Shaping a minibinder for an arrestin-like domain

The target is an arrestin-like N-terminal domain-containing protein from an unclassified Picosynechococcus, and the sequence here may be just one domain of it. Its binding site is made mostly of loops, with some neighbouring strand residues, and mixes aromatic and greasy side chains with charged ones.

The target sequence is: MIDLQLEQSQIALSHTLSGEFTWQPDNPDKEPKSAKVSMAWFTEGRGTRDYQTVVSQSIEPERLLKFRQRPFEFQLAVPYDAPLTYNGHMFRLMWEVEVRIVFPGIFRPKEKVTQIIQVVPH

The starting binder, 91 residues long, is: EIRIEDLEDDGRKPVLIPGGMIVRMRSKLDDGKSARVKATLELDDDRNPVIKEGEIVVLDEDDEELAVYRARPRPGAKRDTDLDIEELRRR

Computed backbone of the complex, before any changes:
Amino acid sequence: MIDLQLEQSQIALSHTLSGEFTWQPDNPDKEPKSAKVSMAWFTEGRGTRDYQTVVSQSIEPERLLKFRQRPFEFQLAVPYDAPLTYNGHMFRLMWEVEVRIVFPGIFRPKEKVTQIIQVVPH
Amino acid sequence: EIRIEDLEDDGRKPVLIPGGMIVRMRSKLDDGKSARVKATLELDDDRNPVIKEGEIVVLDEDDEELAVYRARPRPGAKRDTDLDIEELRRR
């Protein structure tokens, strides 16, 4: 189980979003293969979705295990040329922060959490 | 039905412009047709993006133009609530 906390849910272009997550493994006996915190935008409309990851931070499994059940702090910089959040009738342009932890094994089990954010002009 | 699809072409990224942005999308339609959408957005007085104009090009299976439409906010309507769709041309 991943508990994701962001310092703010709205951020301007070229600014840095800070947050933290706490990880309580669903299966304590399994070691993670990889972990990542990322920020992405995506379009939504009538059933079709464009998805673009704009920044990500890989987390070494050893660091993740060291911080098990303690807050893992992170910072993600919003690019200066990224699109703005838009909530319209033809389409929406949305943003999210995702924490993803992938485990070894058949079917590649993973734990993830996402939170929607708003990206606004400076 | 128009659907937005994920495309990796560099020309498909949203483009920031002074006072707004341009968003380009492509959706699949029935019978091998598709739609290419270009939305021009501007910032309102509260700095929220609102649609200024949309261009919709309907394409056949060979990517040849079948029809062109223009979407604009209705006069007096609240922004992004209703759009007028005008057919500019049809093959």

Every structure and binding outcome here comes from computation, and nothing has been tested at the bench.

At the start, the binder's Val23, Met25 and Ala39 gather around target Phe91, while its Met21 and Pro49 rest on target Leu84. Binder Leu41 and Asp80 meet target Tyr86, and binder Pro14 lies against target Trp41 and Pro83. Every change is made in the binder, and each mutant is built on and compared with the current lead, the best design so far.

The first mutant changes aspartate 6 to glutamine and leucine 16 to glutamine, and is about as likely to bind as the start, by the model. Position 6 has no steady contact in either form. Gln16 stays against target Asp81 and adds a hydrogen bond to the backbone of target Ala82, but the pair brings no net gain and is dropped.

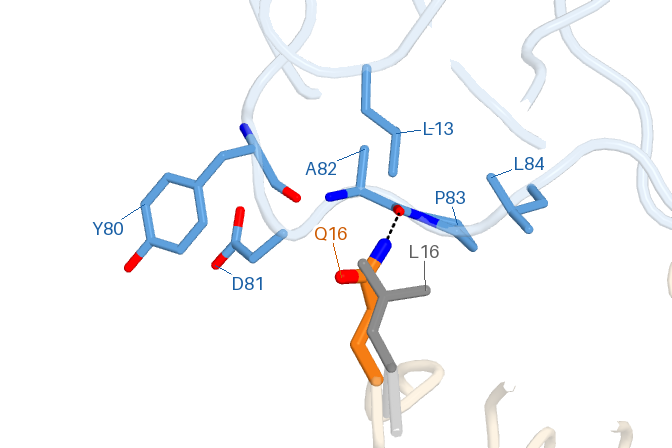
Leucine 16 to glutamine near target Asp81 and Ala82, with the old side chain in gray, the new one in orange and target residues in blue. The close-ups each come from a single predicted structure, whose polar contacts are dashed; a bond that most other predictions lack is treated as absent in the text.

Changing isoleucine 4 to leucine is expected to leave affinity much as it is. The pose shifts, and this previously unengaged loop position reaches target Met90. Binder Asp9 also comes close to target Asp50, so repulsion may offset the new packing. The start remains the current lead.

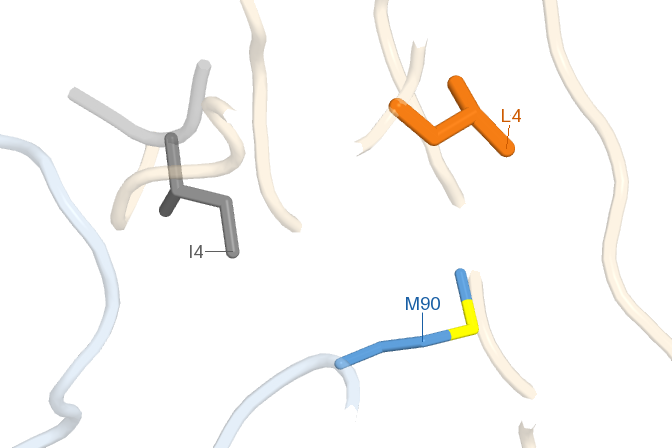
Isoleucine 4 to leucine beside target Met90, with the old binder laid onto the new pose.

With aspartate 80 changed to glutamate, the binder is far less likely to bind, by the model. Asp80 sits in a loop, where it packs against and hydrogen bonds to target Tyr86; the mutant has no reliable pose. Glutamate keeps the charge but is one carbon longer, suggesting that reach matters here.

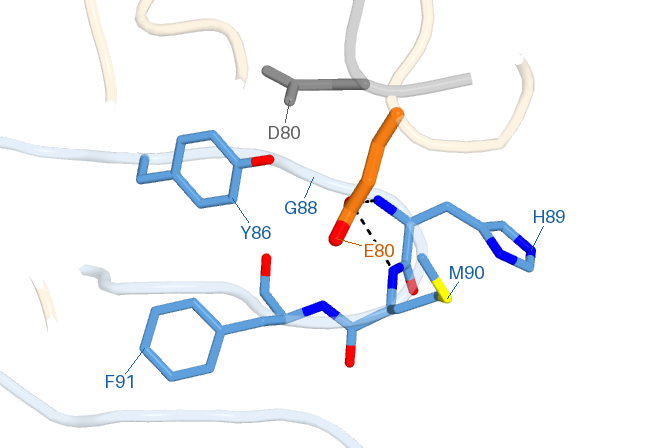
Aspartate 80 to glutamate near target Tyr86, His89 and Met90.

Next, isoleucine 4 to threonine is paired with aspartate 80 to leucine, and affinity is expected to fall sharply. The model cannot place this binder with confidence. Leucine cannot make the side-chain hydrogen bond to target Tyr86, though this mutant alone cannot separate the two changes.

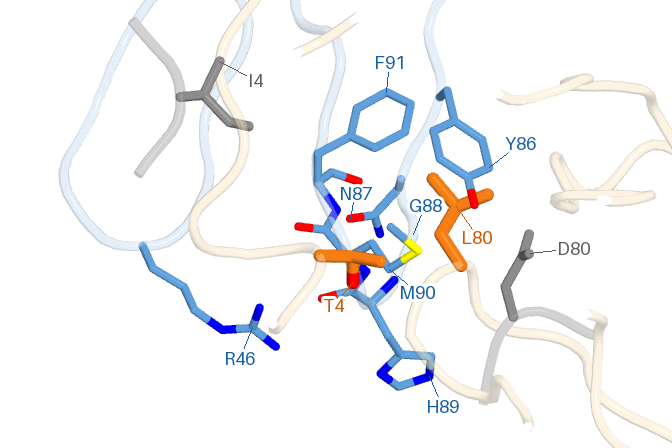
Aspartate 80 to leucine and isoleucine 4 to threonine, laid onto the earlier pose, with target Arg46, Tyr86 and Met90.

Aspartate 80 to leucine by itself also makes binding far less likely, by the model. Again no dependable pose emerges, so this change is enough to cause such a loss. Leucine resembles aspartate in shape, which suggests that the polar group matters as well as length.

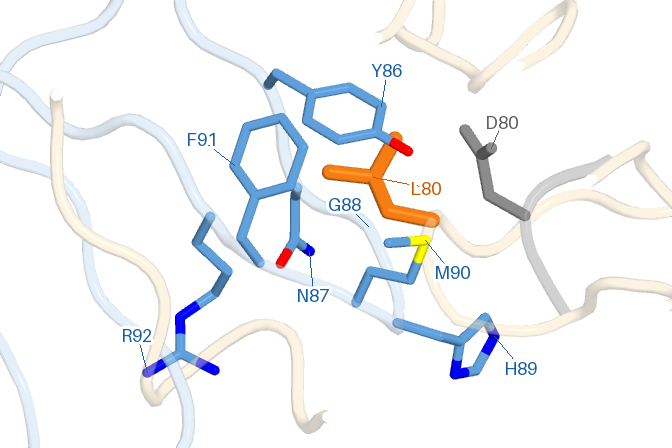
Aspartate 80 to leucine, laid onto the earlier pose, near target Tyr86, His89 and Met90.

Proline 49 to leucine is expected to enhance affinity greatly. In this binder strand, proline touches only target Leu84, whereas leucine also reaches target Tyr86. The pose shifts, bringing binder Pro14 onto target Leu93 and binder Leu16 onto target Leu84. Leucine probably covers this greasy surface better, and it restores a backbone NH that suits a strand. This mutant becomes the current lead.

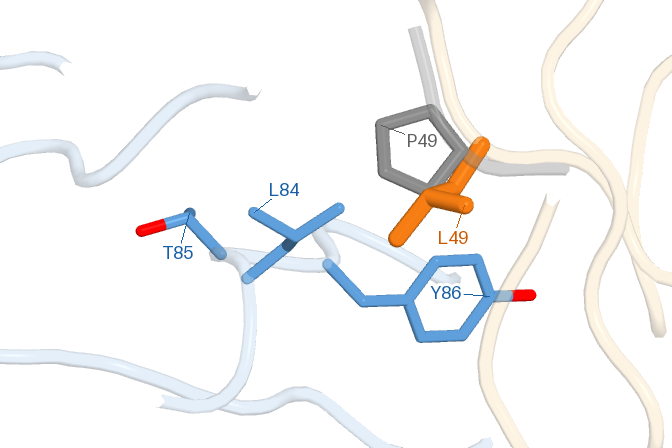
Proline 49 to leucine beside target Leu84, Thr85 and Tyr86.

The mutant with glycine 54 changed to valine is more likely to bind, by the model. Neither residue steadily touches the target, so local contacts do not explain the gain. Elsewhere, binder Glu1 and Arg3 form backbone hydrogen bonds with target Ser58 and Ser56. Valine may act indirectly by steadying its own strand, and it is carried forward.

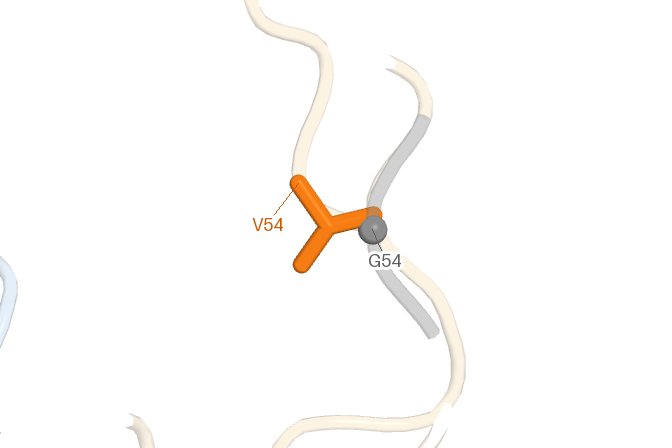
Glycine 54 to valine, with no target residue close enough to be drawn.

Leucine 7 to tryptophan leaves expected affinity about the same. Leucine in this loop rests on target Gln52, and the larger ring also touches target Val54. The added contact brings no clear benefit, so Leu7 stays.

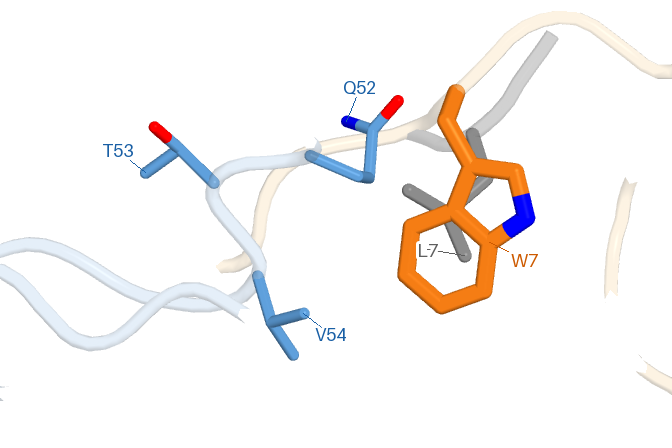
Leucine 7 to tryptophan near target Gln52, Thr53 and Val54.

Changing aspartate 80 to methionine is expected to reduce affinity greatly. In the current lead, Asp80 hydrogen bonds to target Tyr86 and to the backbone of target His89 and Met90, nestling into their loop. Methionine keeps only the packing on target Met90. The loop appears to need a compact hydrogen-bond acceptor, which a greasy chain cannot replace.

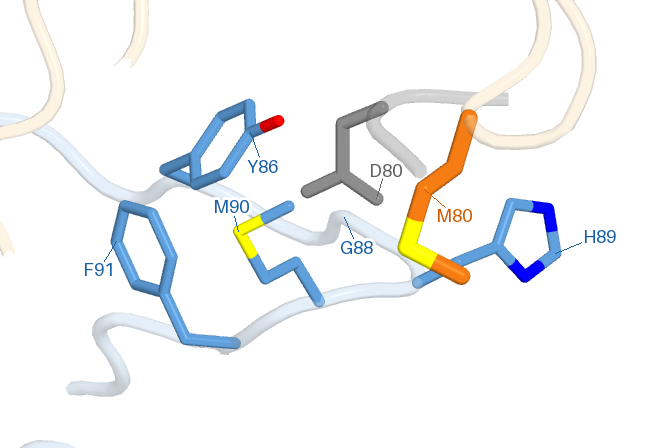
Aspartate 80 to methionine near target Tyr86, Gly88, His89 and Met90.

A mutant combining methionine 21 to tryptophan with arginine 79 to valine is far less likely to bind, by the model. Binder Met21 had covered target Pro83 and Leu84, and binder Arg79 had leaned on target His89; now no trustworthy pose is found. Tryptophan may be too bulky or valine too short, but neither is tested alone.

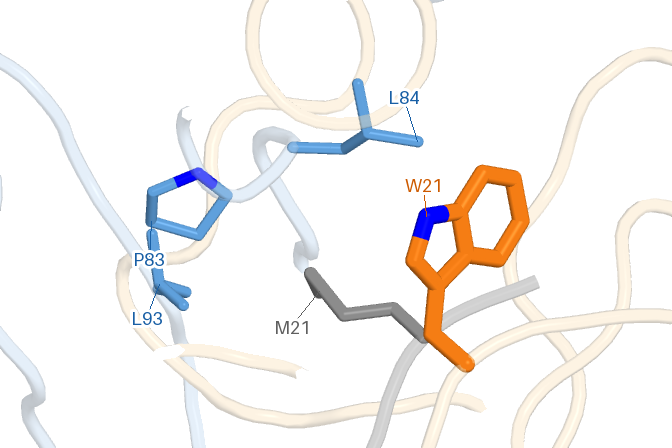
Methionine 21 to tryptophan, laid onto the earlier pose, near target Pro83, Leu84 and Leu93.

Glutamate 5 to leucine together with aspartate 80 to isoleucine is expected to reduce affinity. Position 5 loses its hydrogen bonds to target Val54 and Ser56, and Ile80 retains only a contact with target Met90. The result fits the other replacements of Asp80, although either change could contribute.

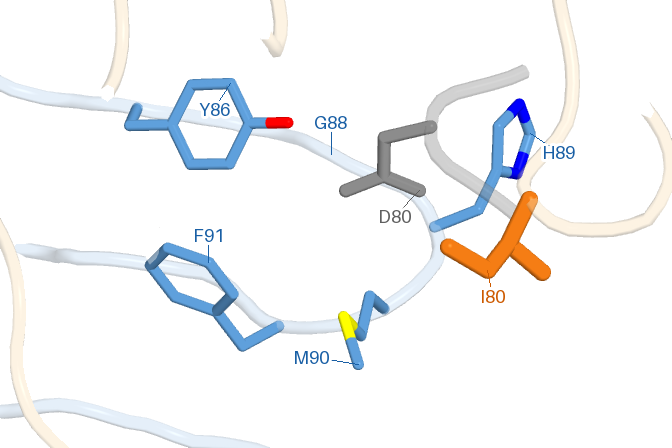
Aspartate 80 to isoleucine near target Tyr86, His89 and Met90.

With glutamate 8 changed to lysine and aspartate 9 to leucine, binding becomes more likely, by the model. Neither original loop residue had a steady contact. In a shifted pose, Leu9 packs against target Trp41, Thr43 and Asp50, with a backbone hydrogen bond to the last, while Lys8 only grazes that aspartate. Binder Asp6 gains a salt bridge to target Arg46, and the binder's first residues let go of the target. New greasy packing and less negative charge near target Asp50 may both help, so the credit cannot be divided. Both changes enter the current lead.

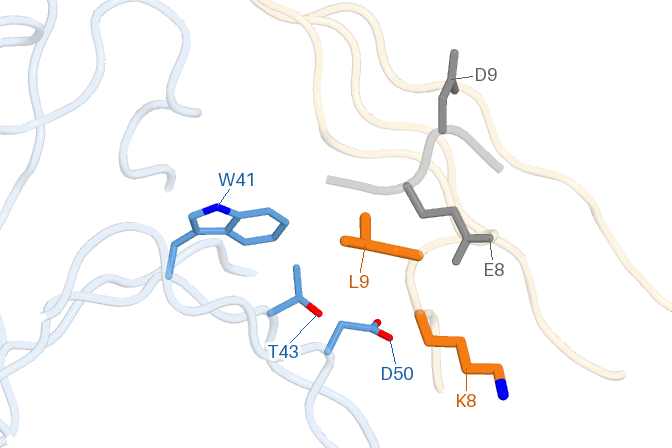
Aspartate 9 to leucine and glutamate 8 to lysine near target Trp41, Thr43 and Asp50, with the old binder laid onto the new pose.

Aspartate 6 to methionine plus leucine 49 to asparagine is expected to reduce affinity substantially. Met6 gives up the salt bridge to target Arg46, and Asn49 loses hold of target Leu84 and Tyr86. The pose moves, and binder Arg47 leaves target Pro121 and His122. A polar side chain plausibly suits the greasy patch poorly, though the changes are not separated.

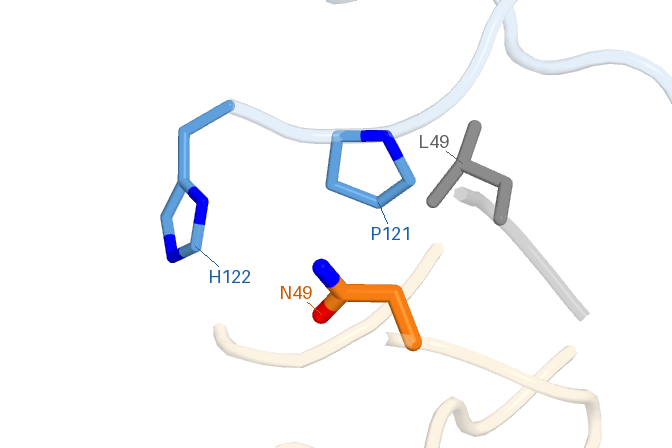
Leucine 49 to asparagine, with target Pro121 and His122 drawn and the old binder laid onto the new pose.

After lysine 13 is changed to proline, the binder is about as likely to bind, by the model. The lysine's salt bridge and hydrogen bond to target Asp81 give way to a faint touch on target Trp41, and binder Asp6 loses its bridge to target Arg46. These charge pairs seem to add little, but the current lead is retained.

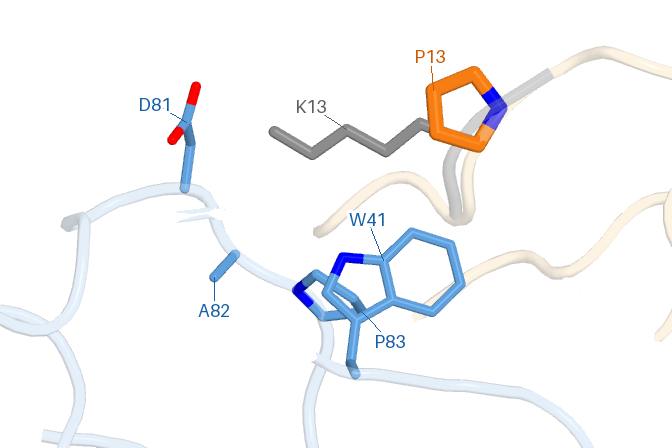
Lysine 13 to proline near target Trp41, Asp81 and Pro83.

Proline 14 to isoleucine with alanine 39 to leucine makes binding less likely, by the model. Ile14 keeps target Trp41 and Pro83 but loses Leu93, while Leu39 adds target Met90 to its contact with Phe91. Binder Leu7 leaves target Met90, and binder Leu9 leaves target Trp41. The larger side chains may disturb the neighbouring packing, but either could be responsible.

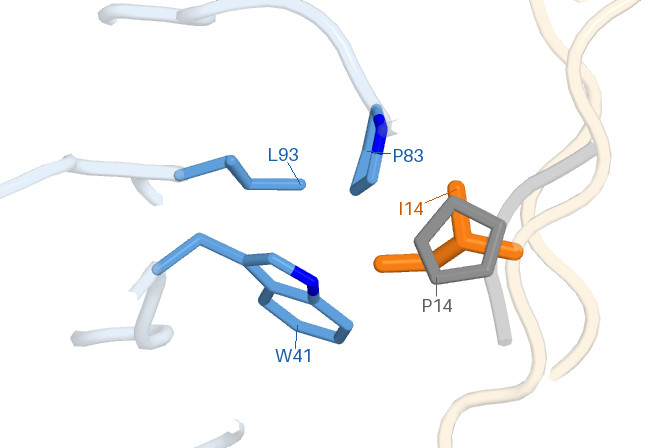
Proline 14 to isoleucine near target Trp41, Pro83 and Leu93.

Glutamate 5 to valine is expected to make little difference to affinity. Both residues only brush target Arg46. Binder Leu7 gains a backbone hydrogen bond to that arginine and contact with target Phe91, while binder Asp6 loses its salt bridge. The change is not kept.

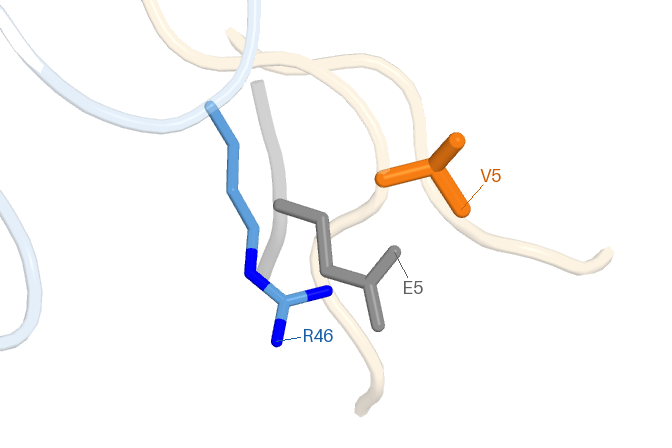
Glutamate 5 to valine beside target Arg46.

The best design overall carries proline 49 to leucine, glycine 54 to valine, glutamate 8 to lysine and aspartate 9 to leucine. By the model, it is far more likely to bind than the start, and its interface is predicted with confidence.

Its sequence is: EIRIEDLKLDGRKPVLIPGGMIVRMRSKLDDGKSARVKATLELDDDRNLVIKEVEIVVLDEDDEELAVYRARPRPGAKRDTDLDIEELRRR

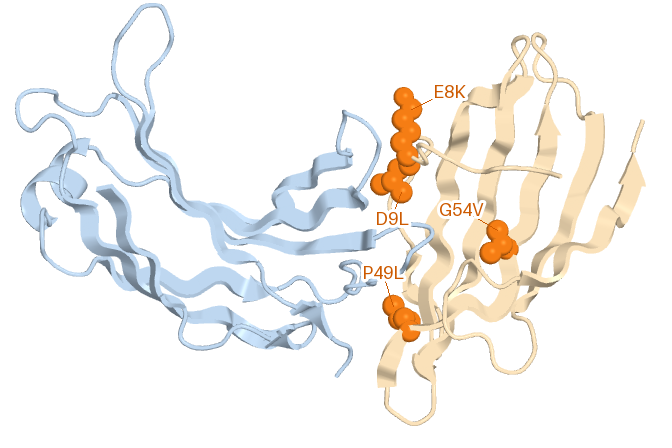
The whole final complex, with the target in pale blue, the binder in pale orange and side chains that differ from the start as orange spheres.

For this target, the predictions favor a hydrophobic binder face anchored by a short acidic side chain. They favor aspartate at binder position 80, bonded into the target loop from Tyr86 to Met90, and leucine at 49, covering target Leu84 and Tyr86. Binder Val23, Met25 and Ala39 supply nonpolar packing around target Phe91, as Pro14 and Met21 do around target Pro83, though none is tested singly. The predictions also favor valine at 54, away from the interface, and Lys8 with Leu9 in place of acids near target Trp41 and Asp50. They argue against longer or greasy replacements for Asp80 and, less firmly because the changes came in pairs, against a polar residue at 49 or extra bulk at 14, 21 and 39.